The target was a bacterial antibiotic biosynthesis monooxygenase.

Target sequence: MLKRIWRGWTTPANADAYEELLRSTIFPGIKDRAIPGFVAIELLRRPLDTEVEFVTMMTFTDDNAVINFAGPSKEAVVPPAARKLLSRYETHAAQYELRIG

Starting antibody Fv, with heavy chain (HC) and light chain (LC) each numbered sequentially: VH: EVQLVQSGAEVKKPGASVKVSCKASGYTFTDLSMHWVRQAPGQGLEWIGGIKPSYGTTKYRQKFQGRVTMTADTSTSTVYMELSSLRSEDTAVYYCAREGYDDETDSIYDAFDVWGQGTLVTVSS VL: DVQVTQSPSSLSASVGDRVTITCRSSQSFGYFDPSEYMSWYLHKPGKAPQLLIYEGSKRASGVPDRFSGSGSGTDFTLTISSLQPEDFATYYCMQDLYGRATFGQGTKVEIK

This is the structural model for those sequences.
């Protein structure tokens, strides 16, 4: 099992809209595609001094499943609606082997 | 009403740097990314990079990484592109271009909807 | 890097002709529909490029309905249903993925 972790940041003013976009549109769209080897997607949120940090955590069965989702480069594709709300974000997600869990 | 106005033509020697400006008006400057695209004589369009002015976040095409710097001045609504270590192959018209925006739906899209007039940069010995 | 291949490189046509220009992207993986990230531009010497089509098929404001875009998977098409005198120009497709844009090499549409 692999975890794919991707971080983005919003202003405090944009944080609720970004979360709602993920809840209502982006995460359902990913789930509806039934990508082979996709297991789960979760969102974490943490307020900081001047920003709100979001972590998207995805679970895949193996590396081929991540490639099925993100292509061989594994670089994030950030939809325009998300890009309008995000102040900054990572160009690449981090990938971890799940050892315990 | 939305306008992008670029600085004037430049003539440079190989090895020098050039800094081209793009002043935006008619929209909220910090809401939309700005991109730079060039066209060398007899060539097609080539994307150089982009900047989101609100945080100064940049992304550059790999071949320009290390030679290009993009900055934004929110107080003047101006984006700058500086290209260093100029070569004759950098002779081109340089355009700034705005990220697509539809004011009826208040939505951005992945295209370039408004372009500056272009800035000719000539690199010659 | 995403590769975008445009064809033909040039074509000759008469006013009133139907013209078709194609692009192919090297990206085909499953998170997104690549056609939703394609746009088309018209470029005349001495002028800035002009957006025609975005998100594969949507016409930009003020663009005549003789211009249409379509595509699926990695193959995308710009169609001009009845070529007008002002349509003789160079056309570019562009795909914006990963916050990085890639232009096709261009198609020059010339008067026959």
């Amino acid at each position: 099992m692999l975890k794919r972790i991707w971080r983005g940041w919003t202003t405090p003013a944009n944080a609720d809209a970004y979360e709602e976009l993920l809840r209502s549109t982006i995460f359902p769209g990913i789930k509806d595609r039934a990508i082979p080897g996709f297991v789960a997607i979760e969102l974490l949120r943490r307020p900081l001094d001047t920003e709100v940090e979001f972590v998207t955590m995805m679970t895949f069965t193996d590396d081929n499943a991540v490639i099925n989702f993100a292509g061989p480069s594994k670089e994030a594709v950030v939809p325009p609606a998300a890009r309008k709300l995000l102040s900054r974000y990572e160009t690449h997600a981090a990938q971890y082997e799940l050892r315990i869990g | 009403e939305v306008q992008l106005v670029q600085s004037g033509a430049e003539v440079k020697k190989p090895g020098a740097s050039v800094k081209v400006s793009c002043k935006a008006s008619g929209y909220t400057f910090t809401d939309l990314s700005m991109h730079w695209v060039r066209q060398a004589p007899g060539q097609g369009l080539e994307w150089i990079g982009g900047i989101k002015p609100s945080y100064g976040t940049t992304k550059y095409r790999q071949k320009f990484q290390g030679r290009v710097t993009m900055t934004a001045d929110t107080s003047t609504s101006t984006v700058y592109m500086e290209l260093s270590s100029l070569r004759s192959e950098d002779t081109a018209v340089y355009y700034c271009a705005r990220e697509g925006y539809d004011d009826e739906t208040d939505s951005i899209y992945d295209a370039f909807d408004v372009w500056g007039q272009g800035t000719l940069v000539t690199v010659s010995s | 890097d995403v590769q975008v291949t445009q064809s033909p490189s040039s074509l000759s046509a008469s006013v009133g002709d139907r013209v078709t220009i194609t692009c192919r992207s090297s990206q085909s993986f499953g998170y997104f529909d690549p056609s939703e990230y394609m746009s088309w531009y018209l470029h005349k010497p001495g002028k800035a490029p002009q957006l025609l089509i975005y998100e594969g098929s949507k016409r930009a404001s003020g663009v005549p309905d003789r211009f249409s875009g379509s595509g699926s998977g990695t193959d995308f098409t710009l169609t001009i249903s009845s070529l007008q005198p002002e349509d003789f120009a160079t056309y570019y497709c562009m795909q914006d993925l990963y916050g990085r844009a890639t232009f096709g090499q261009g198609t020059k549409v010339e008067i026959k």

All structures and binding outcomes here were predicted by computer, not measured in an assay.

The first variant swapped T to E at HC position 57, in CDR-H2, where the threonine had no steady contact with the target. It was expected to bind about as well as the starting design, which remained the reference. The glutamate formed a hydrogen bond to target T91, apparently worth little on its own.

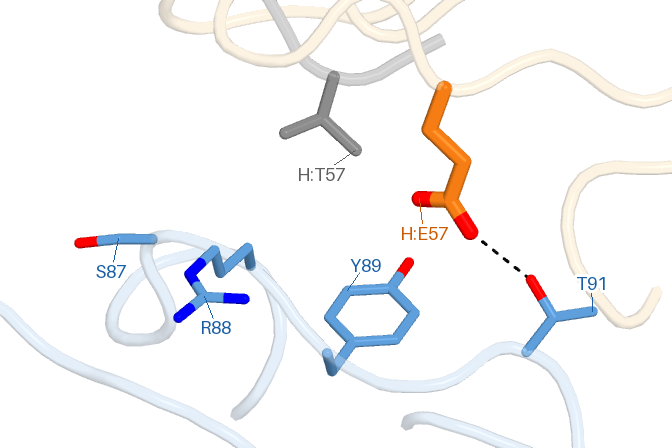
T to E at HC position 57 near target Y89 and T91, with the old side chain gray, the new one orange and target residues blue. Here and below, any dashes link polar atoms that lie close in one sampled model; the discussion ignores those that don't recur across predictions.

In CDR-L3, LC Y98 lay against target E75, A76 and V77. Swapping Y to G at position 98 left predicted binding essentially unchanged. The glycine only grazed the target, and LC Y37 lost its contact with target V77. Despite its size, the ring at position 98 seemed to contribute little, though it stayed in the reference.

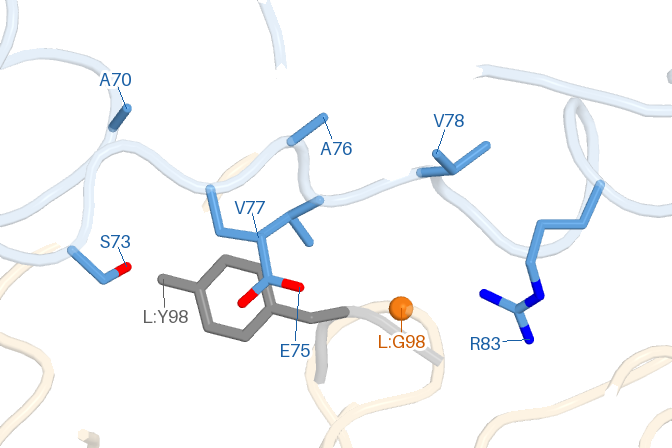
Y to G at LC position 98, beside target E75, A76 and V77.

Next came Y to S at LC position 31, in CDR-L1. This tyrosine rested on target F69 and V77, and its backbone hydrogen-bonded to target R33. The variant was expected to be a far weaker binder. It could not be placed reliably on the target, plausibly because serine was too small and polar to cover that hydrophobic patch.

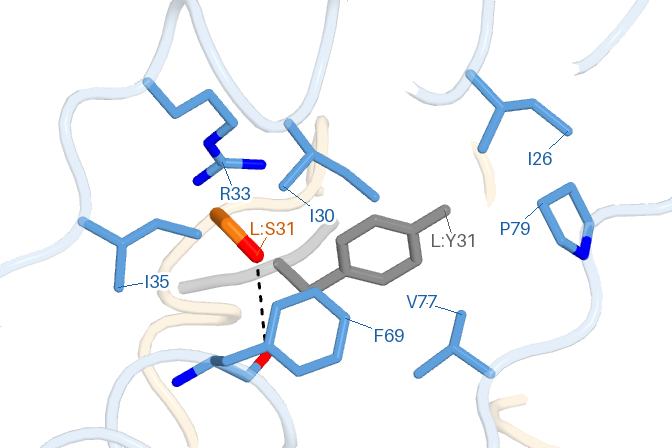
Y to S at LC position 31, with target R33, F69 and V77.

HC Y109, in CDR-H3, only brushed target P80. With Y to T at position 109, the design was expected to be a much weaker binder, and no dependable binding pose emerged. That faint contact did not explain the drop. Perhaps the ring supported the shape of the antibody's own loop.

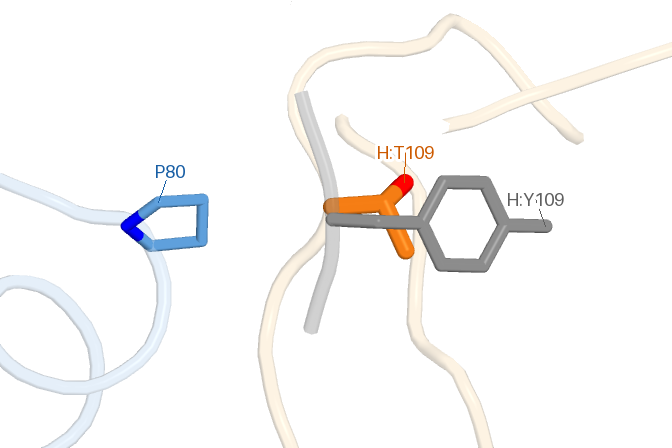
Y to T at HC position 109, next to target P80.

Another CDR-L1 variant changed F to D at LC position 29, where the ring sat against target A70 and G71. Predicted binding fell sharply, leaving no clear pose. Those small target residues offered a ring a surface to lie on, but probably little to compensate a buried negative charge.

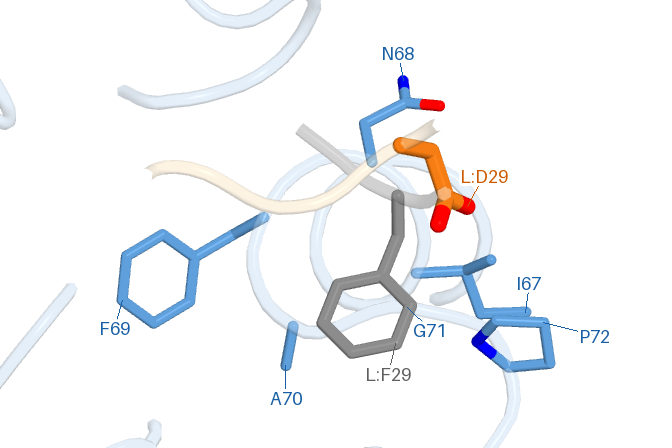
F to D at LC position 29, near target A70 and G71.

Along the same loop, LC F32 touched target V77. The swap of F to Y at position 32 was expected to give a weaker binder. Its placement was uncertain, but the only addition was a hydroxyl, which may have been costly to bury in nonpolar surroundings.

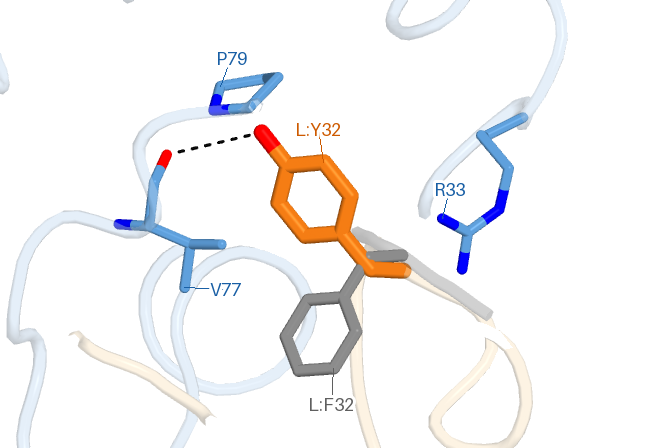
F to Y at LC position 32, with target R33, V77 and P79.

Three swaps then came together: I to Q at HC position 108, D to W at HC position 110, and Y to I at LC position 31. In CDR-H3, HC I108 had nestled against target P80, R83 and K84, and HC D110 had formed a salt bridge with R83. LC Y31 had covered target F69 and V77. This variant was expected to be a far weaker binder and had no convincing pose. Lost packing and lost charge pairing were both plausible causes.

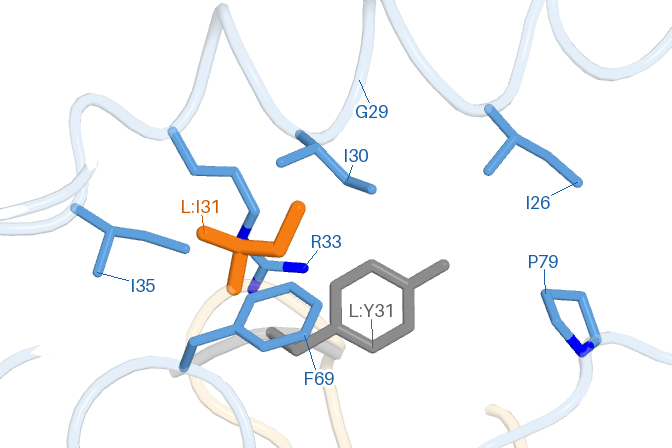
Y to I at LC position 31, overlaid on the reference pose near target I30, R33 and F69.

The next variant combined T to E at HC position 57, D to P at LC position 33, and Y to N at LC position 98. HC T57 had no steady partner, LC D33 in CDR-L1 skimmed target R33, and LC Y98 lay on target E75, A76 and V77. The result was expected to be a far stronger binder, and it became the reference, carrying all three swaps forward.

The pose shifted. LC N98 hydrogen-bonded to the backbone of target A76 and V78 while still touching V77, and HC E57 leaned on target T91. LC F32 reached target I30 and LC S35 met target P80, while LC Y37 left target V77. Asparagine's amide, both a donor and an acceptor, likely suited the exposed backbone. LC P33 made no lasting contact but may have stiffened its loop. No swap could be credited alone.

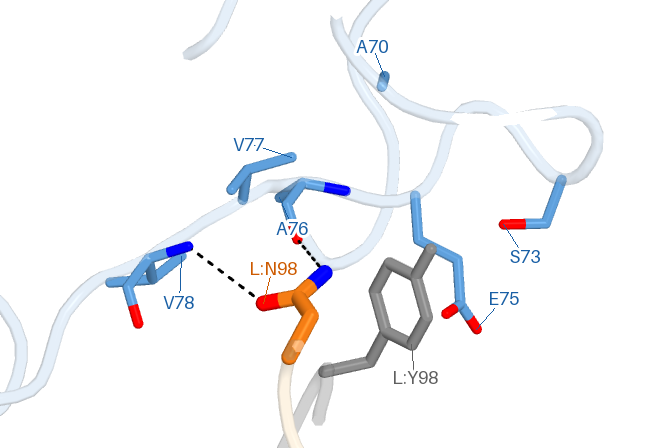
Y to N at LC position 98, alongside target A76, V77 and V78.

From this reference came E to T at HC position 99, Y to T at HC position 109, and N to P at LC position 98. HC E99, in CDR-H3, had paired with target R83, HC Y109 had grazed target P80, and LC N98 had held the target backbone. A much weaker binder was expected, with no reliable pose. The swap at HC 109 had already hurt by itself, and removing a salt bridge and the amide may have added to the damage.

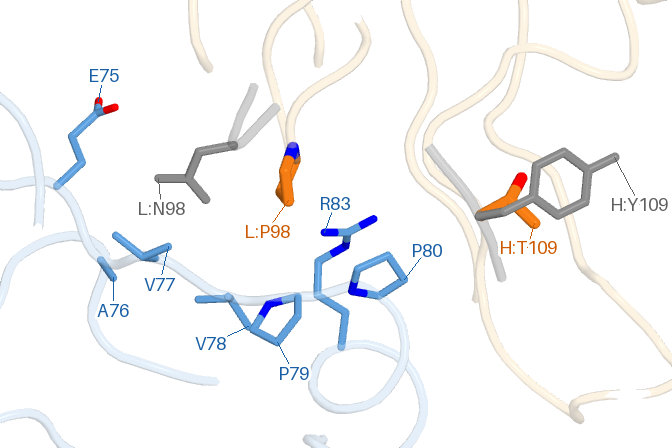
N to P at LC position 98 and Y to T at HC position 109, overlaid on the reference pose near target V77 and P80.

Two reversions, E to T at HC position 57 and N to Y at LC position 98, were joined by T to A at HC position 58. HC E57 had touched target T91, LC N98 had bonded to target A76 and V78, and HC T58 had no regular contact. Predicted binding dropped steeply, and the pose was unresolved. LC P33 was still present, suggesting that it could not sustain the gain alone, although the alanine clouded that reading.

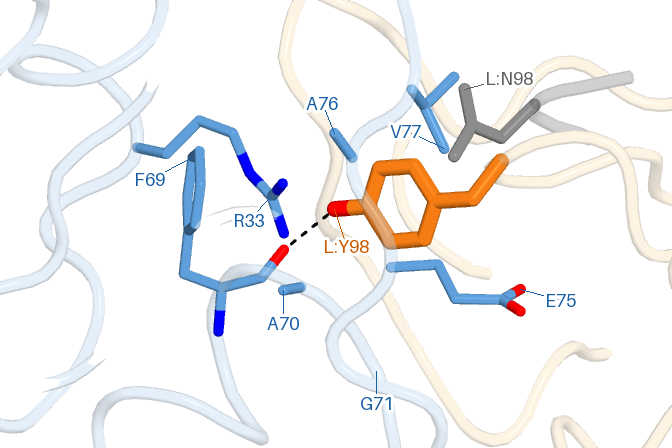
N to Y at LC position 98, near target E75, A76 and V77.

Another variant swapped E to Q at HC position 57, I to G at HC position 108, and Y to F at LC position 31. On the target, the glutamate had contacted T91, the isoleucine P80, R83 and K84, and the tyrosine A70 and V77. It was expected to be a far weaker binder.

HC Q57 hydrogen-bonded to target Y89 and LC F31 lay on target F69 and V77, but HC G108 hardly reached target P80. LC F32 and S35 also lost target I30 and P80, respectively. Removing the isoleucine's bulk was a likely cause, though it was not tested separately.

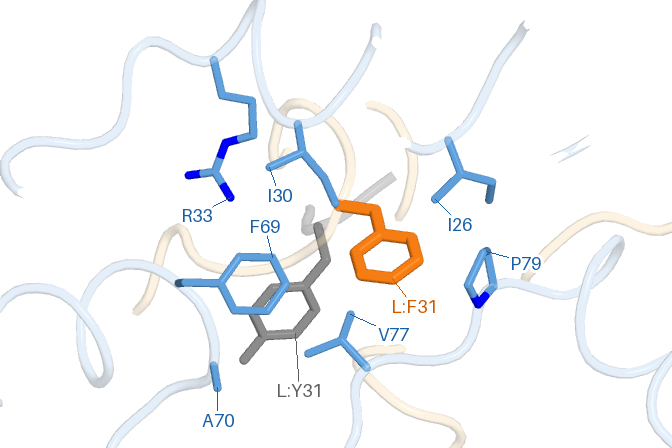
Y to F at LC position 31, with target F69, A70 and V77.

Y to F at LC position 31 appeared again, now with Y to D at HC position 55 and N to F at LC position 98. HC Y55, in CDR-H2, had rested on target R88 and Y89 and hydrogen-bonded to the latter, while both LC residues had met the target around V77. This too was expected to be a much weaker binder. No trustworthy pose showed why, but losing the HC ring or the LC amide could have mattered.

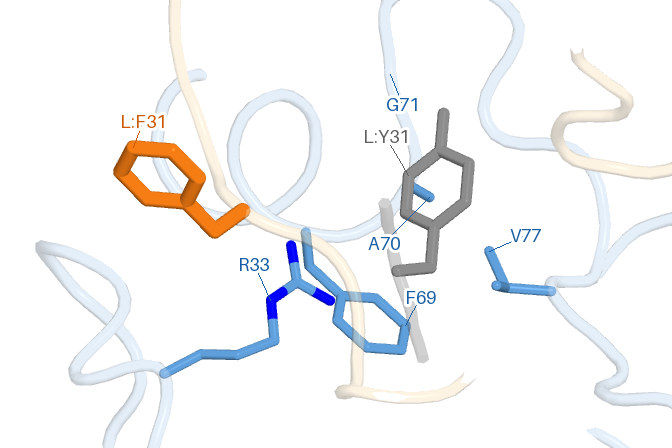
Y to F at LC position 31, overlaid on the reference pose near target A70 and V77.

An HC-only variant took Y to T at position 55, E to T at position 57, and I to A at position 108. The first two residues had spanned target R88, Y89 and T91, and the third P80, R83 and K84. Binding was predicted to be far weaker, without a settled pose. All three side chains shrank, probably leaving both patches poorly covered.

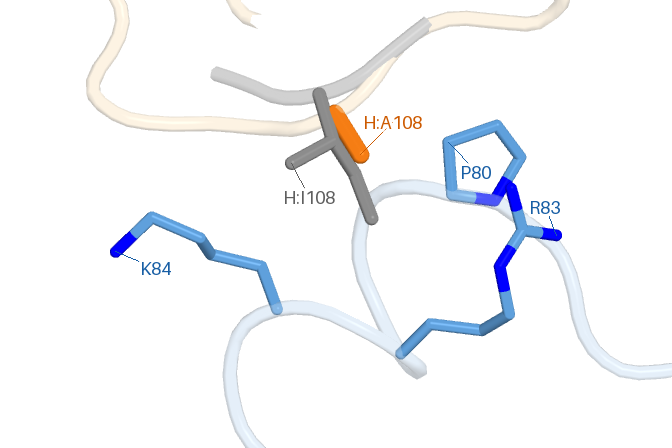
I to A at HC position 108, overlaid on the reference pose beside target P80, R83 and K84.

A single swap, Y to F at HC position 55, removed the hydroxyl from the residue that lay on target R88 and Y89 and hydrogen-bonded to Y89. The variant was expected to be a stronger binder and became the reference. HC F55 kept both packing partners, and HC K52 now also settled against target Y89. The ring seemed to be the useful part, and the hydrogen bond may not have repaid the cost of shedding water.

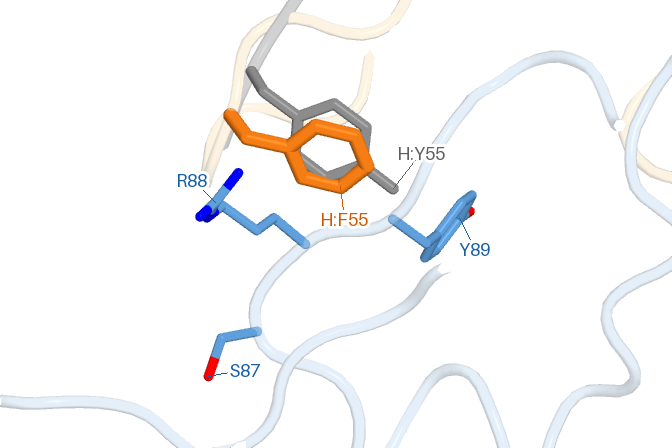
Y to F at HC position 55, with target S87, R88 and Y89.

Swapping D to I at HC position 110 replaced a salt-bridge partner of target R83. A far weaker binder was expected. The isoleucine found target P80, but packing was lost between HC D106 and target K84, LC F32 and target V77, and LC S35 and target P80. A nonpolar contact was apparently no substitute for pairing with the arginine.

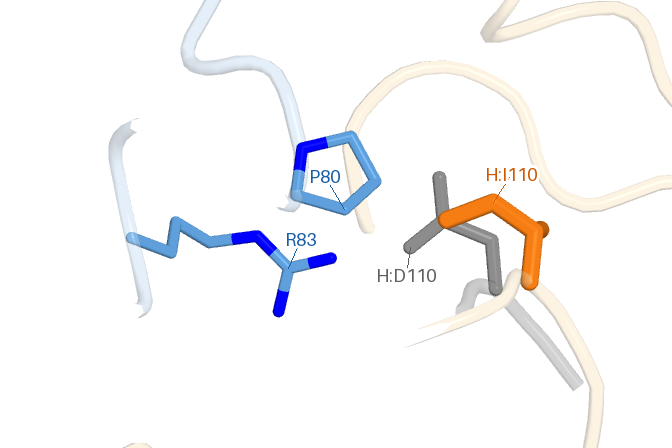
D to I at HC position 110, near target P80 and R83.

Back in CDR-H2, F to R at HC position 55 exchanged the ring lying on target R88 and Y89. The variant was expected to be a much weaker binder and could not be positioned with confidence. Besides giving up aromatic packing, the new arginine may have been repelled by target R88.

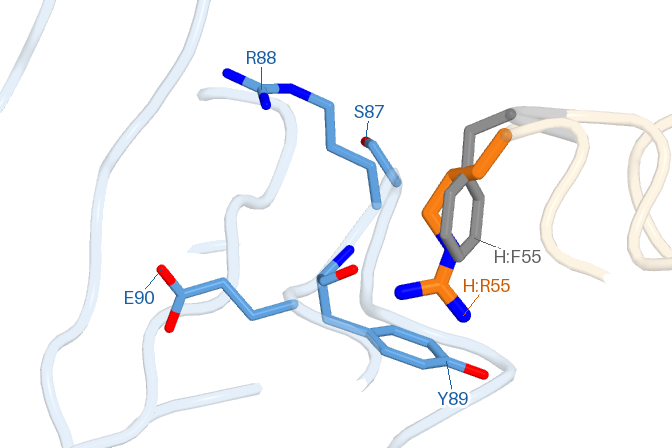
F to R at HC position 55, overlaid on the reference pose by target R88 and Y89.

A further variant combined K to E at HC position 52, F to Y at LC position 32, and R to K at LC position 100. HC K52, in CDR-H2, had hydrogen-bonded to target Y89 while sitting near the like charge of target R83. LC F32 had contacted target I26, I30, V77 and P79, and LC R100, in CDR-L3, had paired with target E75. The combination was expected to be a far weaker binder.

The pose moved. LC K100 kept its salt bridge, but HC E52 scarcely met target R83, and HC D110 lost its bridge to that arginine. LC Y32 left the hydrophobic cluster for target G29 and R33. This fitted the earlier cost of a hydroxyl there, although the other swaps may have contributed.

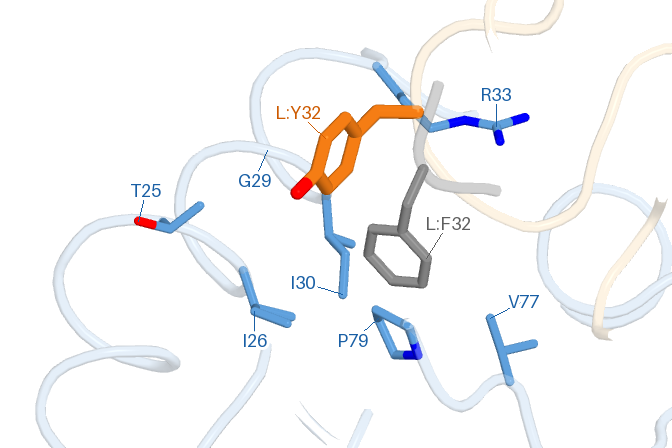
F to Y at LC position 32, among target I26, G29, I30 and R33.

The best design overall carried T to E at HC position 57, Y to F at HC position 55, D to P at LC position 33, and Y to N at LC position 98. It was expected to be a far stronger binder than the start, with moderate confidence in its modelled interface.

Final design: VH: EVQLVQSGAEVKKPGASVKVSCKASGYTFTDLSMHWVRQAPGQGLEWIGGIKPSFGETKYRQKFQGRVTMTADTSTSTVYMELSSLRSEDTAVYYCAREGYDDETDSIYDAFDVWGQGTLVTVSS VL: DVQVTQSPSSLSASVGDRVTITCRSSQSFGYFPPSEYMSWYLHKPGKAPQLLIYEGSKRASGVPDRFSGSGSGTDFTLTISSLQPEDFATYYCMQDLNGRATFGQGTKVEIK

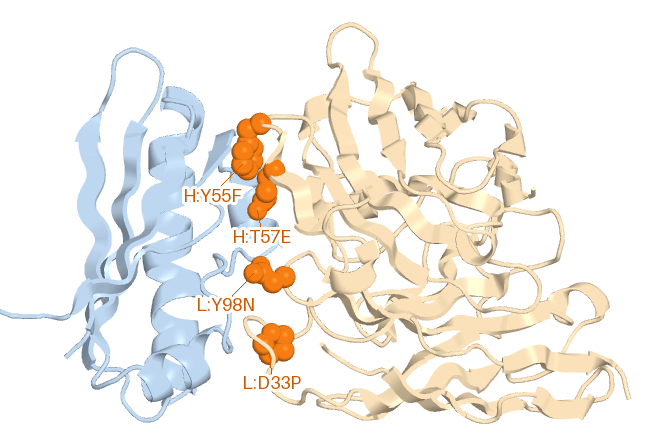
The final complex, with the target pale blue, the binder pale orange and side chains that differ from the start as orange spheres.

Against this target, the predictions favored aromatic CDR-L1 residues: Y at LC 31 over target F69 and V77, hydroxyl-free F at LC 32 among target I26, I30 and P79, and F over D at LC 29. They also favored F at HC 55 against target R88 and Y89. Around target R83 and K84, the preferred design kept acids at HC 99, 106 and 110, with only 110 tested alone, and it paired LC R100 with target E75. Combined swaps pointed to a backbone-binding amide at LC 98, accompanied by LC P33 and HC E57, and to hydrophobic bulk at HC 108. The predictions argued against trading the CDR-L1 rings for small polar residues, placing a positive charge at HC 55, removing an acid from beside target R83, or treating HC Y109 as expendable because it touched so little.